Design review of a minibinder against a bacterial acyl-CoA thioesterase

The target was a bacterial acyl-CoA thioesterase, with this sequence: MTELMLPNDANTLGNVLGGKVLHLVDIAAALAAHRHCRRQVVTASMDRVDFHHPVKIGQVMTLRASVNFVSRTSMEVGVKVLAENLMTGETRHTASAYATFVALDDLGHPTPVPPLEPVTDDDRRRMEEGQARRELRMAEIRRKKDRQSGSGRTESAR

The starting 66-residue minibinder was: RRRLEIVLLARFFRDGNGKLKVKLIAAAFDKDDDDDDITIEDVINNAEFIFYSDVDDFDFDDLPRR

This is the structural model for those sequences.
Amino acid sequence: MTELMLPNDANTLGNVLGGKVLHLVDIAAALAAHRHCRRQVVTASMDRVDFHHPVKIGQVMTLRASVNFVSRTSMEVGVKVLAENLMTGETRHTASAYATFVALDDLGHPTPVPPLEPVTDDDRRRMEEGQARRELRMAEIRRKKDRQSGSGRTESAR
Amino acid sequence: RRRLEIVLLARFFRDGNGKLKVKLIAAAFDKDDDDDDITIEDVINNAEFIFYSDVDDFDFDDLPRR
Repeated sequence: MTELMLPNDANTLGNVLGGKVLHLVDIAAALAAHRHCRRQVVTASMDRVDFHHPVKIGQVMTLRASVNFVSRTSMEVGVKVLAENLMTGETRHTASAYATFVALDDLGHPTPVPPLEPVTDDDRRRMEEGQARRELRMAEIRRKKDRQSGSGRTESAR
Repeated sequence: RRRLEIVLLARFFRDGNGKLKVKLIAAAFDKDDDDDDITIEDVINNAEFIFYSDVDDFDFDDLPRR
């Protein structure tokens, strides 16, 4: 992918629009998912995007991304965005997000991903929280399908 | 596999025509799993894996949308 120019780039106060920051978040997250599974990945959802502070033109952003939790063919990636305040030298946590990716085989079908091995207590916490987020997503998807169709679509494998 | 962290450094700037652009300054990953570094070109080339799907369109069979 090439770097894209977006039509609305910053407001009059020099704040970068959230969509432009989100594009970088998605790139960082996809790299983390790809490194875990060594497969082509596709974004299935972008969950819980929280912007705590604006990002301004000229600030240096650090995006930290890692896989928190895996299921059979999917991975949840957490991304933390930090920005340096040039007036004070402070680094602030400006945004966070969770994204779900699906690994694809050479034919474009979902394929199993390697298991994630937790090493630290923080790793185990990330896995537990990621599993909880997935369960909420799956429950909402089932509820929505039940309302819209009334069909007997069954719960997907976990 | 162990948790692998990817770190990107980036900055938004305006070019000489006033258009907003982004500069990827550096890319790196946790060396616990591999010792390879990620280059800026690796980031750009691998970004083709990225697209959004509407959550409402997502199928539980994990079938991708392209």

All structures and effects on binding were computed rather than measured.

In the first step, applying A10K+K21L+L63S made predicted binding fall sharply, and the model could no longer place the binder reliably. Binder A10, in the first strand, had made a backbone hydrogen bond with target M61, while K21 in the second strand had rested on target M5. Binder L63 had no stable contact. A long, charged lysine may not have fitted where alanine did, but the three swaps could not be separated.

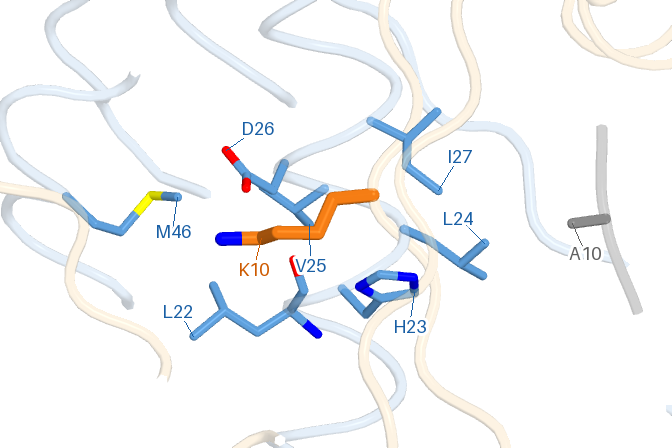
A10K overlaid on the earlier pose near target L24, D26 and I27, with the old side chain gray, the new one orange and target residues blue. Only one of the repeated predictions is pictured each time, with dashes for its possible hydrogen bonds; the text follows the consensus of the predictions, so the two can differ.

The next variant, L4I+P64L, gave predicted affinity about level with the parent sequence. Binder L4 had lain against target R35, which the branched isoleucine only grazed. In the second helix, the new L64 gained a backbone hydrogen bond to target R134 and leaned on M138, as the pose shifted. The exchange brought no net benefit and was not kept.

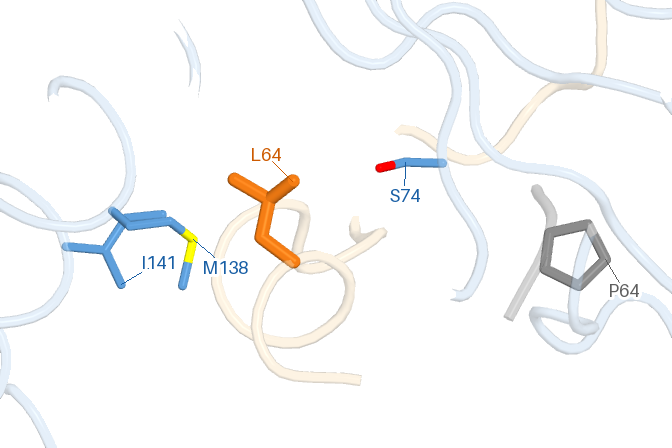
P64L, with the old binder overlaid on the new pose, near target S74, M138 and I141.

For L9M+R14Y, the bottom line was improved predicted binding, and both swaps were carried forward. In the first strand, M9 settled against target T62, which leucine had only brushed, and Y14 kept the arginine's contact with target I57. A flexible methionine and an aromatic ring plausibly suited these uncharged neighbors. The pose also moved, bringing binder L8 onto target I27 and D35 to target R64 while binder V7, I25 and F29 lost contacts, so the gain may have been distributed.

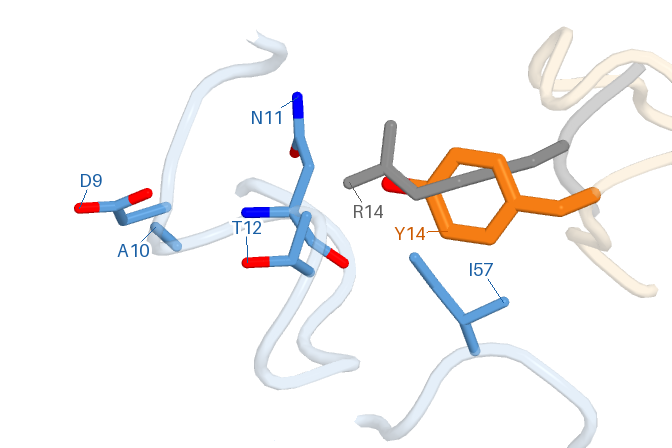
R14Y beside target N11, T12 and I57.

In the E5D+A28L variant, the modelled bond with the target was weaker than in the parent sequence. The shorter D5 retained the salt bridge to target R64, and binder L28 pressed on target R35, which alanine had hardly reached. Elsewhere, binder E48 lost its salt bridge to that same R35, L8 left target I27 and F60 left target H23. The added leucine may have displaced a useful charge pair.

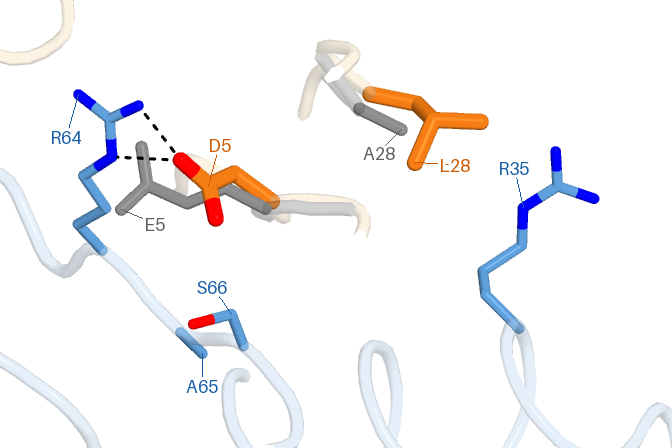
E5D+A28L with target R35, R64, A65 and S66.

Against the parent sequence, L8G+P64R+R65A was predicted to win on binding, and it became the new parent. Glycine gave up the leucine's contacts with target I27, A28 and L63 but preserved the backbone hydrogen bond to L63. Binder R64 found no steady partner, while A65 made a backbone hydrogen bond to target Q40. Binder V22 and L24 now met target L24, and R3 paired with target D123. These additions may have offset the missing side chain, so the result did not show that glycine itself helped.

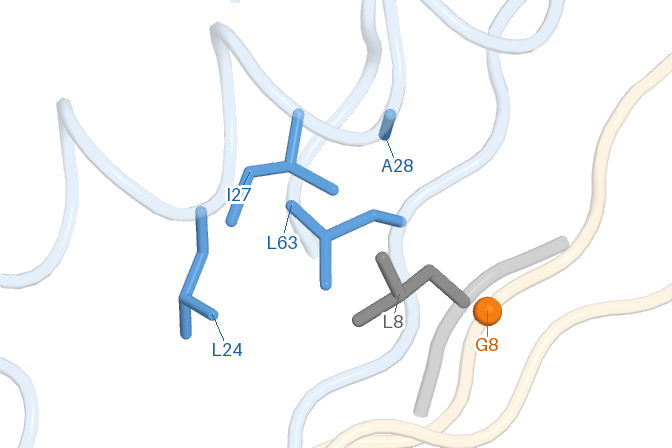
L8G facing target L24, I27, A28 and L63.

With R1Q+R11E applied, predicted binding went down. At the binder's N-terminus, Q1 kept the hydrogen bonds to target H36, P115 and E117 and removed a like-charge approach to R38, but lost contact with P114. Binder R11 had lain against target G58, whereas glutamate only skimmed Q59. Either loss could have mattered, and relieving the apparent repulsion did not make up for them.

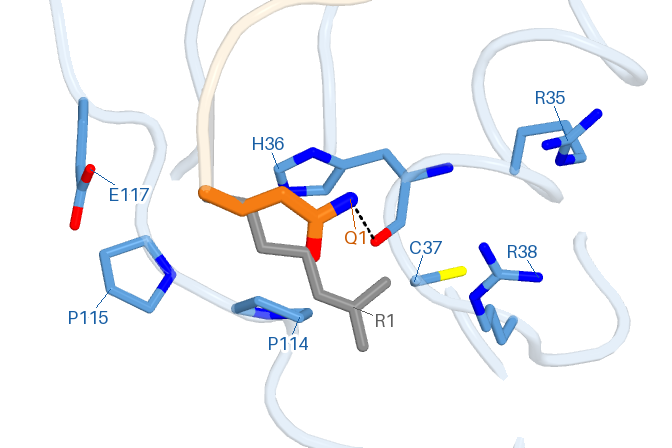
R1Q among target H36, R38, P114, P115 and E117.

Variant R2L+L4E came out near parity in predicted affinity and was set aside. Binder L2 largely lost the arginine's contact with target V119, while E4 replaced nonpolar contact with target R35 by a salt bridge. An arginine offers both a hydrocarbon stem and a charged tip, which may explain why either partner was tolerated there.

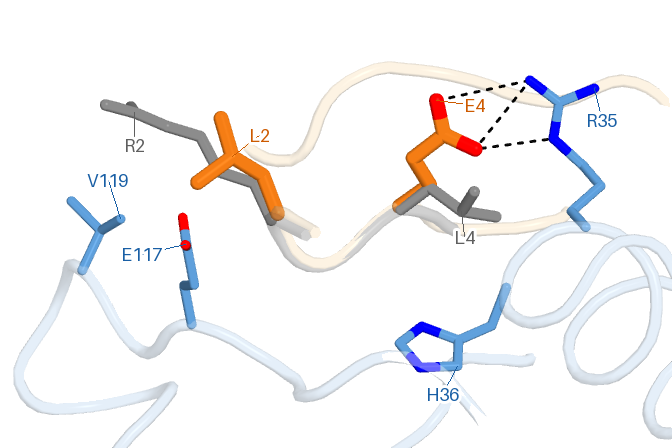
R2L+L4E near target R35, H36, E117 and V119.

The verdict on G8A+I38M+R64M was poorer predicted binding. Binder A8 added a side-chain contact with target L63, M38 stayed as peripheral as the isoleucine had been, and M64 reached target A30 and H34. Meanwhile, binder L24 left target L24, and V55 lost its backbone hydrogen bond to target K20, although D56 paired with that lysine. The local contacts looked favorable, so any explanation probably lay in the indirect changes.

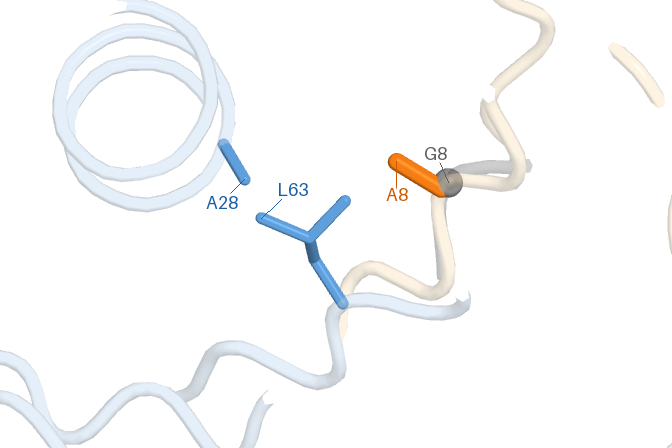
G8A next to target A28 and L63.

In the L20F+L24I+K31R variant, the computed interaction was far weaker than in the parent sequence. Binder F20 still met target I57. Binder I24 kept target L24 but lost I27, perhaps because a side chain branched near the backbone could not span both. In a loop, binder R31 came close to target R64, placing positive charges together, and V55 again lost its bond to target K20. No single swap could be blamed.

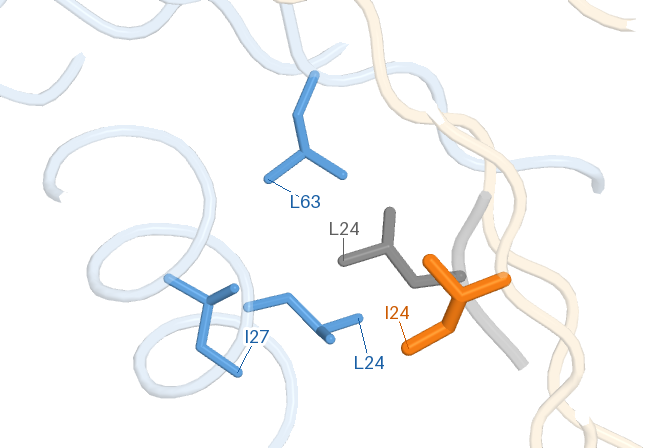
L24I beside target L24, I27 and L63.

Compared with the parent sequence, F12W+A26G+F49L was expected to lose heavily on binding. Binder W12 occupied the phenylalanine's site among target V16, K20, L24 and M61, but the pose shifted. G26 and L49 made no steady contact with target L31, and binder L20, L24 and E48 lost their partners. The larger ring may have pushed the binder out of position, or glycine may have loosened the second strand.

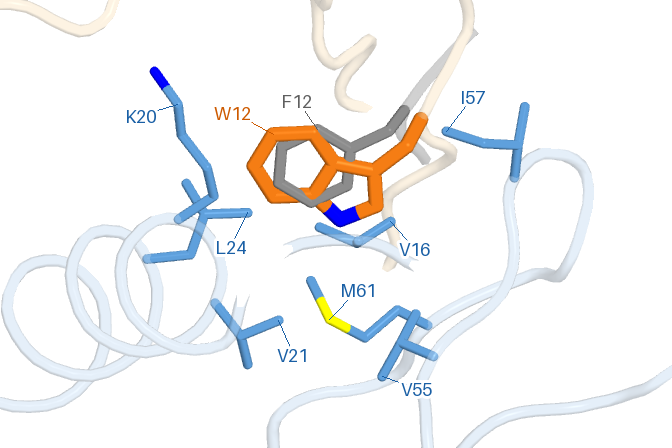
F12W among target V16, K20, L24 and M61.

When R1V+D35E was applied, predicted binding stayed about flat, and the parent sequence was retained. Binder V1 still lay against target H36 and P114 and kept the backbone bonds to P115 and E117, suggesting that this position did not need a charge. Binder E35 lost the aspartate's salt bridge and hydrogen bond to target R64, so that loop contact appeared dispensable, unless valine compensated.

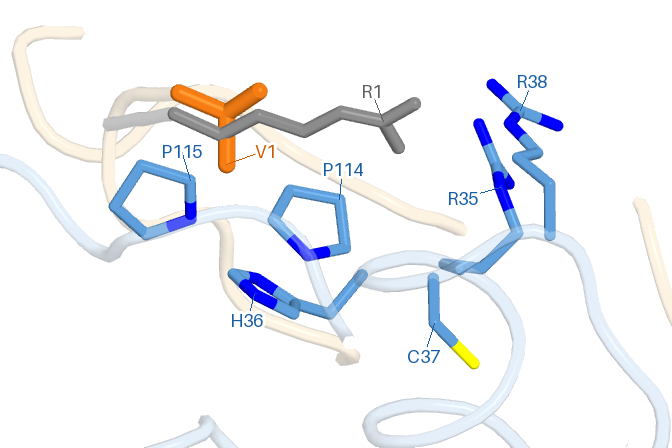
R1V near target H36, R38, P114 and P115.

For F49L+F58I+R64N, predicted affinity was again roughly at parity, and nothing was carried forward. Binder L49 maintained contact with target L31 this time, I58 gave up the phenylalanine's contact with target H23, and N64 remained unengaged. Neither aromatic ring seemed essential, which made F12W or A26G the likelier cause of the earlier large loss involving F49L.

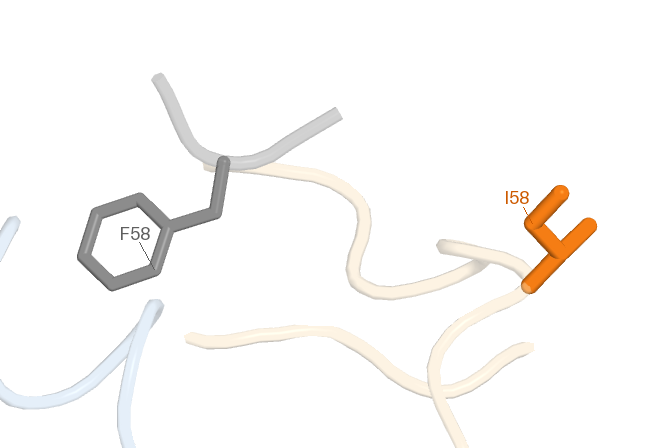
F58I, with the old binder overlaid on the new pose and no target residue close enough to draw.

The bottom line on L24Q+D35W was much poorer predicted binding. Binder Q24 only grazed target L24 and I27, where leucine had fitted against both, and W35 lost the aspartate's bonds to target R64. Binder V55 also lost its bond to target K20. Since the D35 contacts had already been shed without evident cost, a polar amide on this hydrophobic patch was the stronger suspect, though the bulky tryptophan could have contributed.

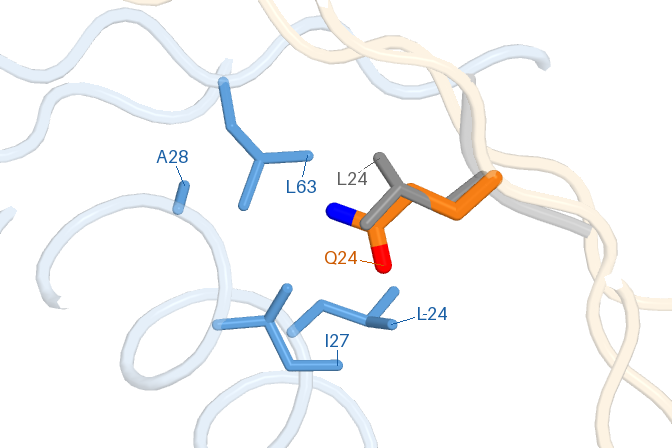
L24Q facing target L24, I27, A28 and L63.

In the I6G+V7T+N17P variant, modelled binding was far weaker, with no dependable placement on the target. Binder I6 had contacted target L31 and A32 while bonding through its backbone to A65. V7 had been marginal, and N17 had no stable contact. Glycine removed a hydrophobic anchor and probably made the strand more flexible, although proline could also have distorted the loop at position 17.

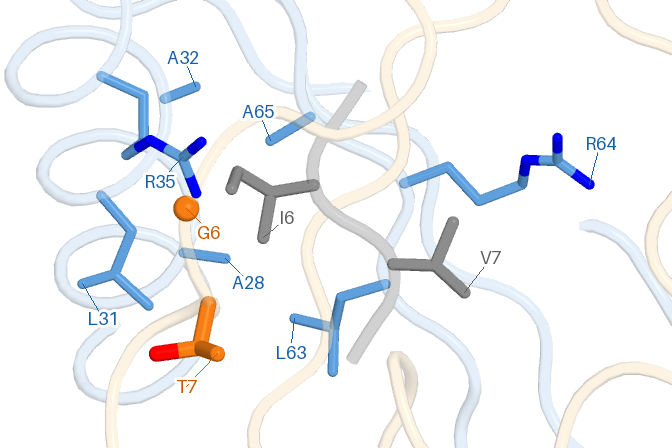
I6G+V7T overlaid on the earlier pose near target L31, A32, R64 and A65.

Against the parent sequence, R1Y+F58I+A65F was predicted to lose on binding. Binder Y1 retained only the contact with target P114, dropping the bonds to H36, P115 and E117, and neighboring R2 and R3 lost their hold on target V119 and S66. Binder I58 moved from target H23 to I27, and F65 lost the backbone bond to target Q40. As F58I had been tolerated before, a loosened N-terminus or the bulk at position 65 seemed more likely responsible.

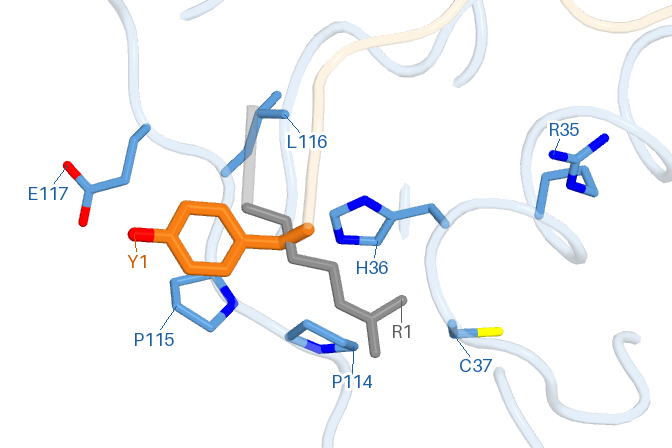
R1Y near target H36, P114, P115 and E117.

Applying G8L+I40K+F58V raised predicted binding, and all three swaps were carried forward. The restored binder L8 again filled the hydrophobic site formed by target I27, A28 and L63. In the first helix, K40 formed a salt bridge with target E84, where isoleucine had made no steady contact, while V58 gave up target H23. Binder R64 now paired with target D26 and leaned on I27, and R11 hydrogen-bonded to the backbone of target G58. Hydrophobic fit and complementary charges probably outweighed the contacts lost at binder R3, M9 and V22.

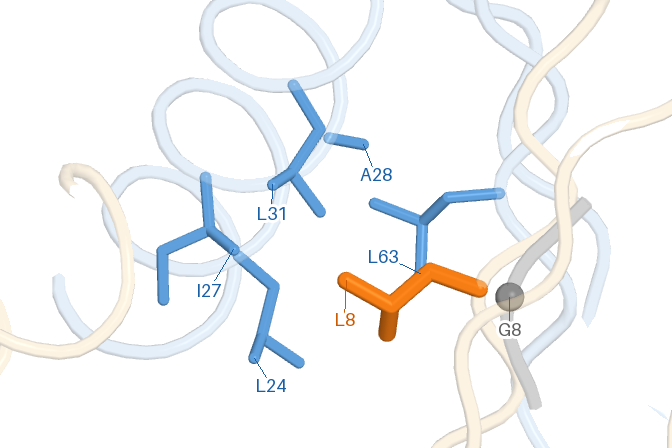
G8L among target L24, I27, A28, L31 and L63.

Variant R1M+R11V gave a large loss in predicted affinity. Binder M1 only brushed the target's P115 to E117 segment, losing the arginine's hydrogen bonds and its contacts with H36 and P114. Binder V11 touched target G58 and V60 but had no side-chain donor to bond with G58. Binder L24, F49 and F60 also left target L24, L31 and H23, respectively, suggesting that the disturbance spread beyond the first strand.

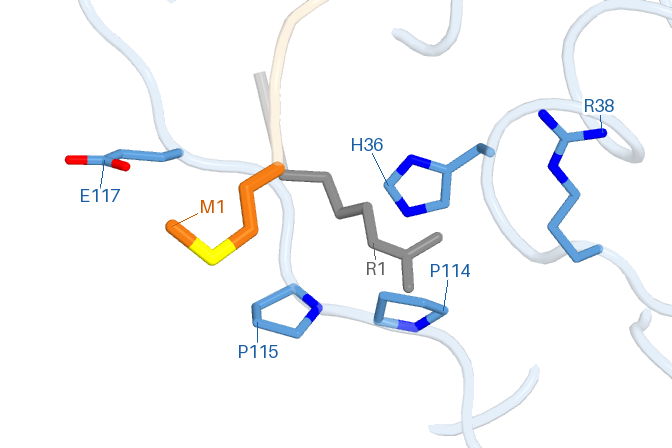
R1M near target H36, P114, P115 and E117.

The result for L4I+R11V was poorer predicted binding. Binder I4 stayed against target R35, while V11 again traded the hydrogen bond to G58 for contact with V60. Binder L24 and F49 again lost their partners, and E48 lost its salt bridge to target R35. Because L4I had appeared in an earlier tie, R11V was the likelier cause, and the milder drop hinted that R1M had added to the preceding loss.

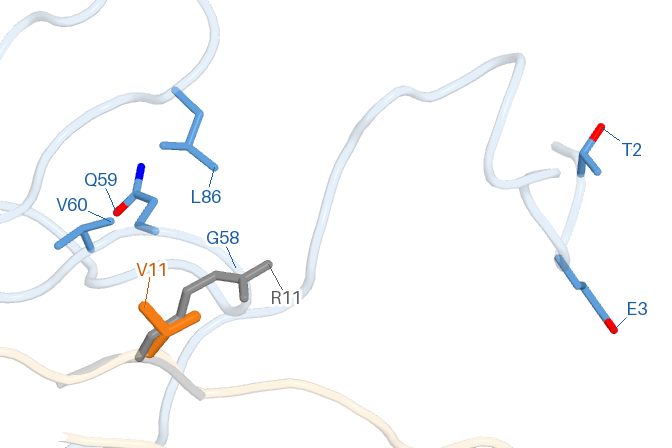
R11V beside target G58, Q59, V60 and L86.

The best design was the parent sequence established by G8L+I40K+F58V. It differed from the start by L9M+R14Y+I40K+F58V+P64R+R65A, had a confidently modelled interface and was predicted to bind far better. Its sequence was: RRRLEIVLMARFFYDGNGKLKVKLIAAAFDKDDDDDDITKEDVINNAEFIFYSDVDDVDFDDLRAR

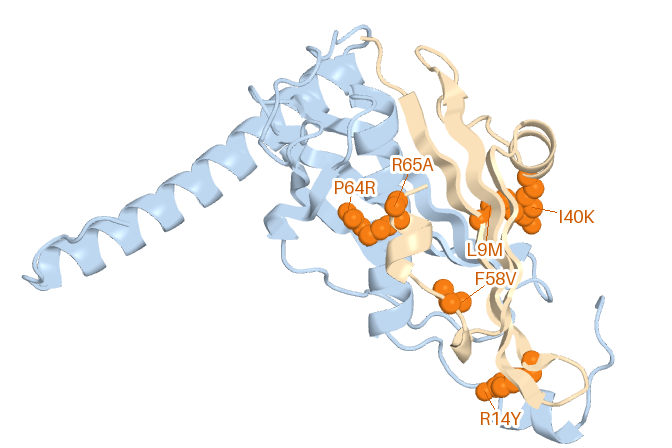
The final complex, with the target pale blue, the binder pale orange and side chains that differ from the start as orange spheres.

Overall, the predictions favored a binder whose first strand paired through its backbone with target G58, M61, L63 and A65, with hydrophobic side chains covering the adjacent helix. Binder I6 met target L31 and A32, L8 met I27 and A28, F12 met V16, K20, L24 and M61, and binder L24 met target L24. Position 8 tolerated glycine, but the best design had leucine. Binder Y14 and L20 covered target I57.

Around this core, the favored polar partners were binder E5 for target R64, E48 for R35, K40 for E84, R64 for D26 and R11 for the G58 backbone. Position 1 did best with arginine or valine, both of which preserved contact with target H36 and P114 and the backbone bonds to P115 and E117. Positions 4, 49 and 58 were more forgiving. The predictions argued against lysine at binder position 10, glycine at 6, tryptophan at 12, isoleucine or glutamine at 24, and glutamate or valine at 11. Each was tested only alongside other swaps, so these cautions remained inferences.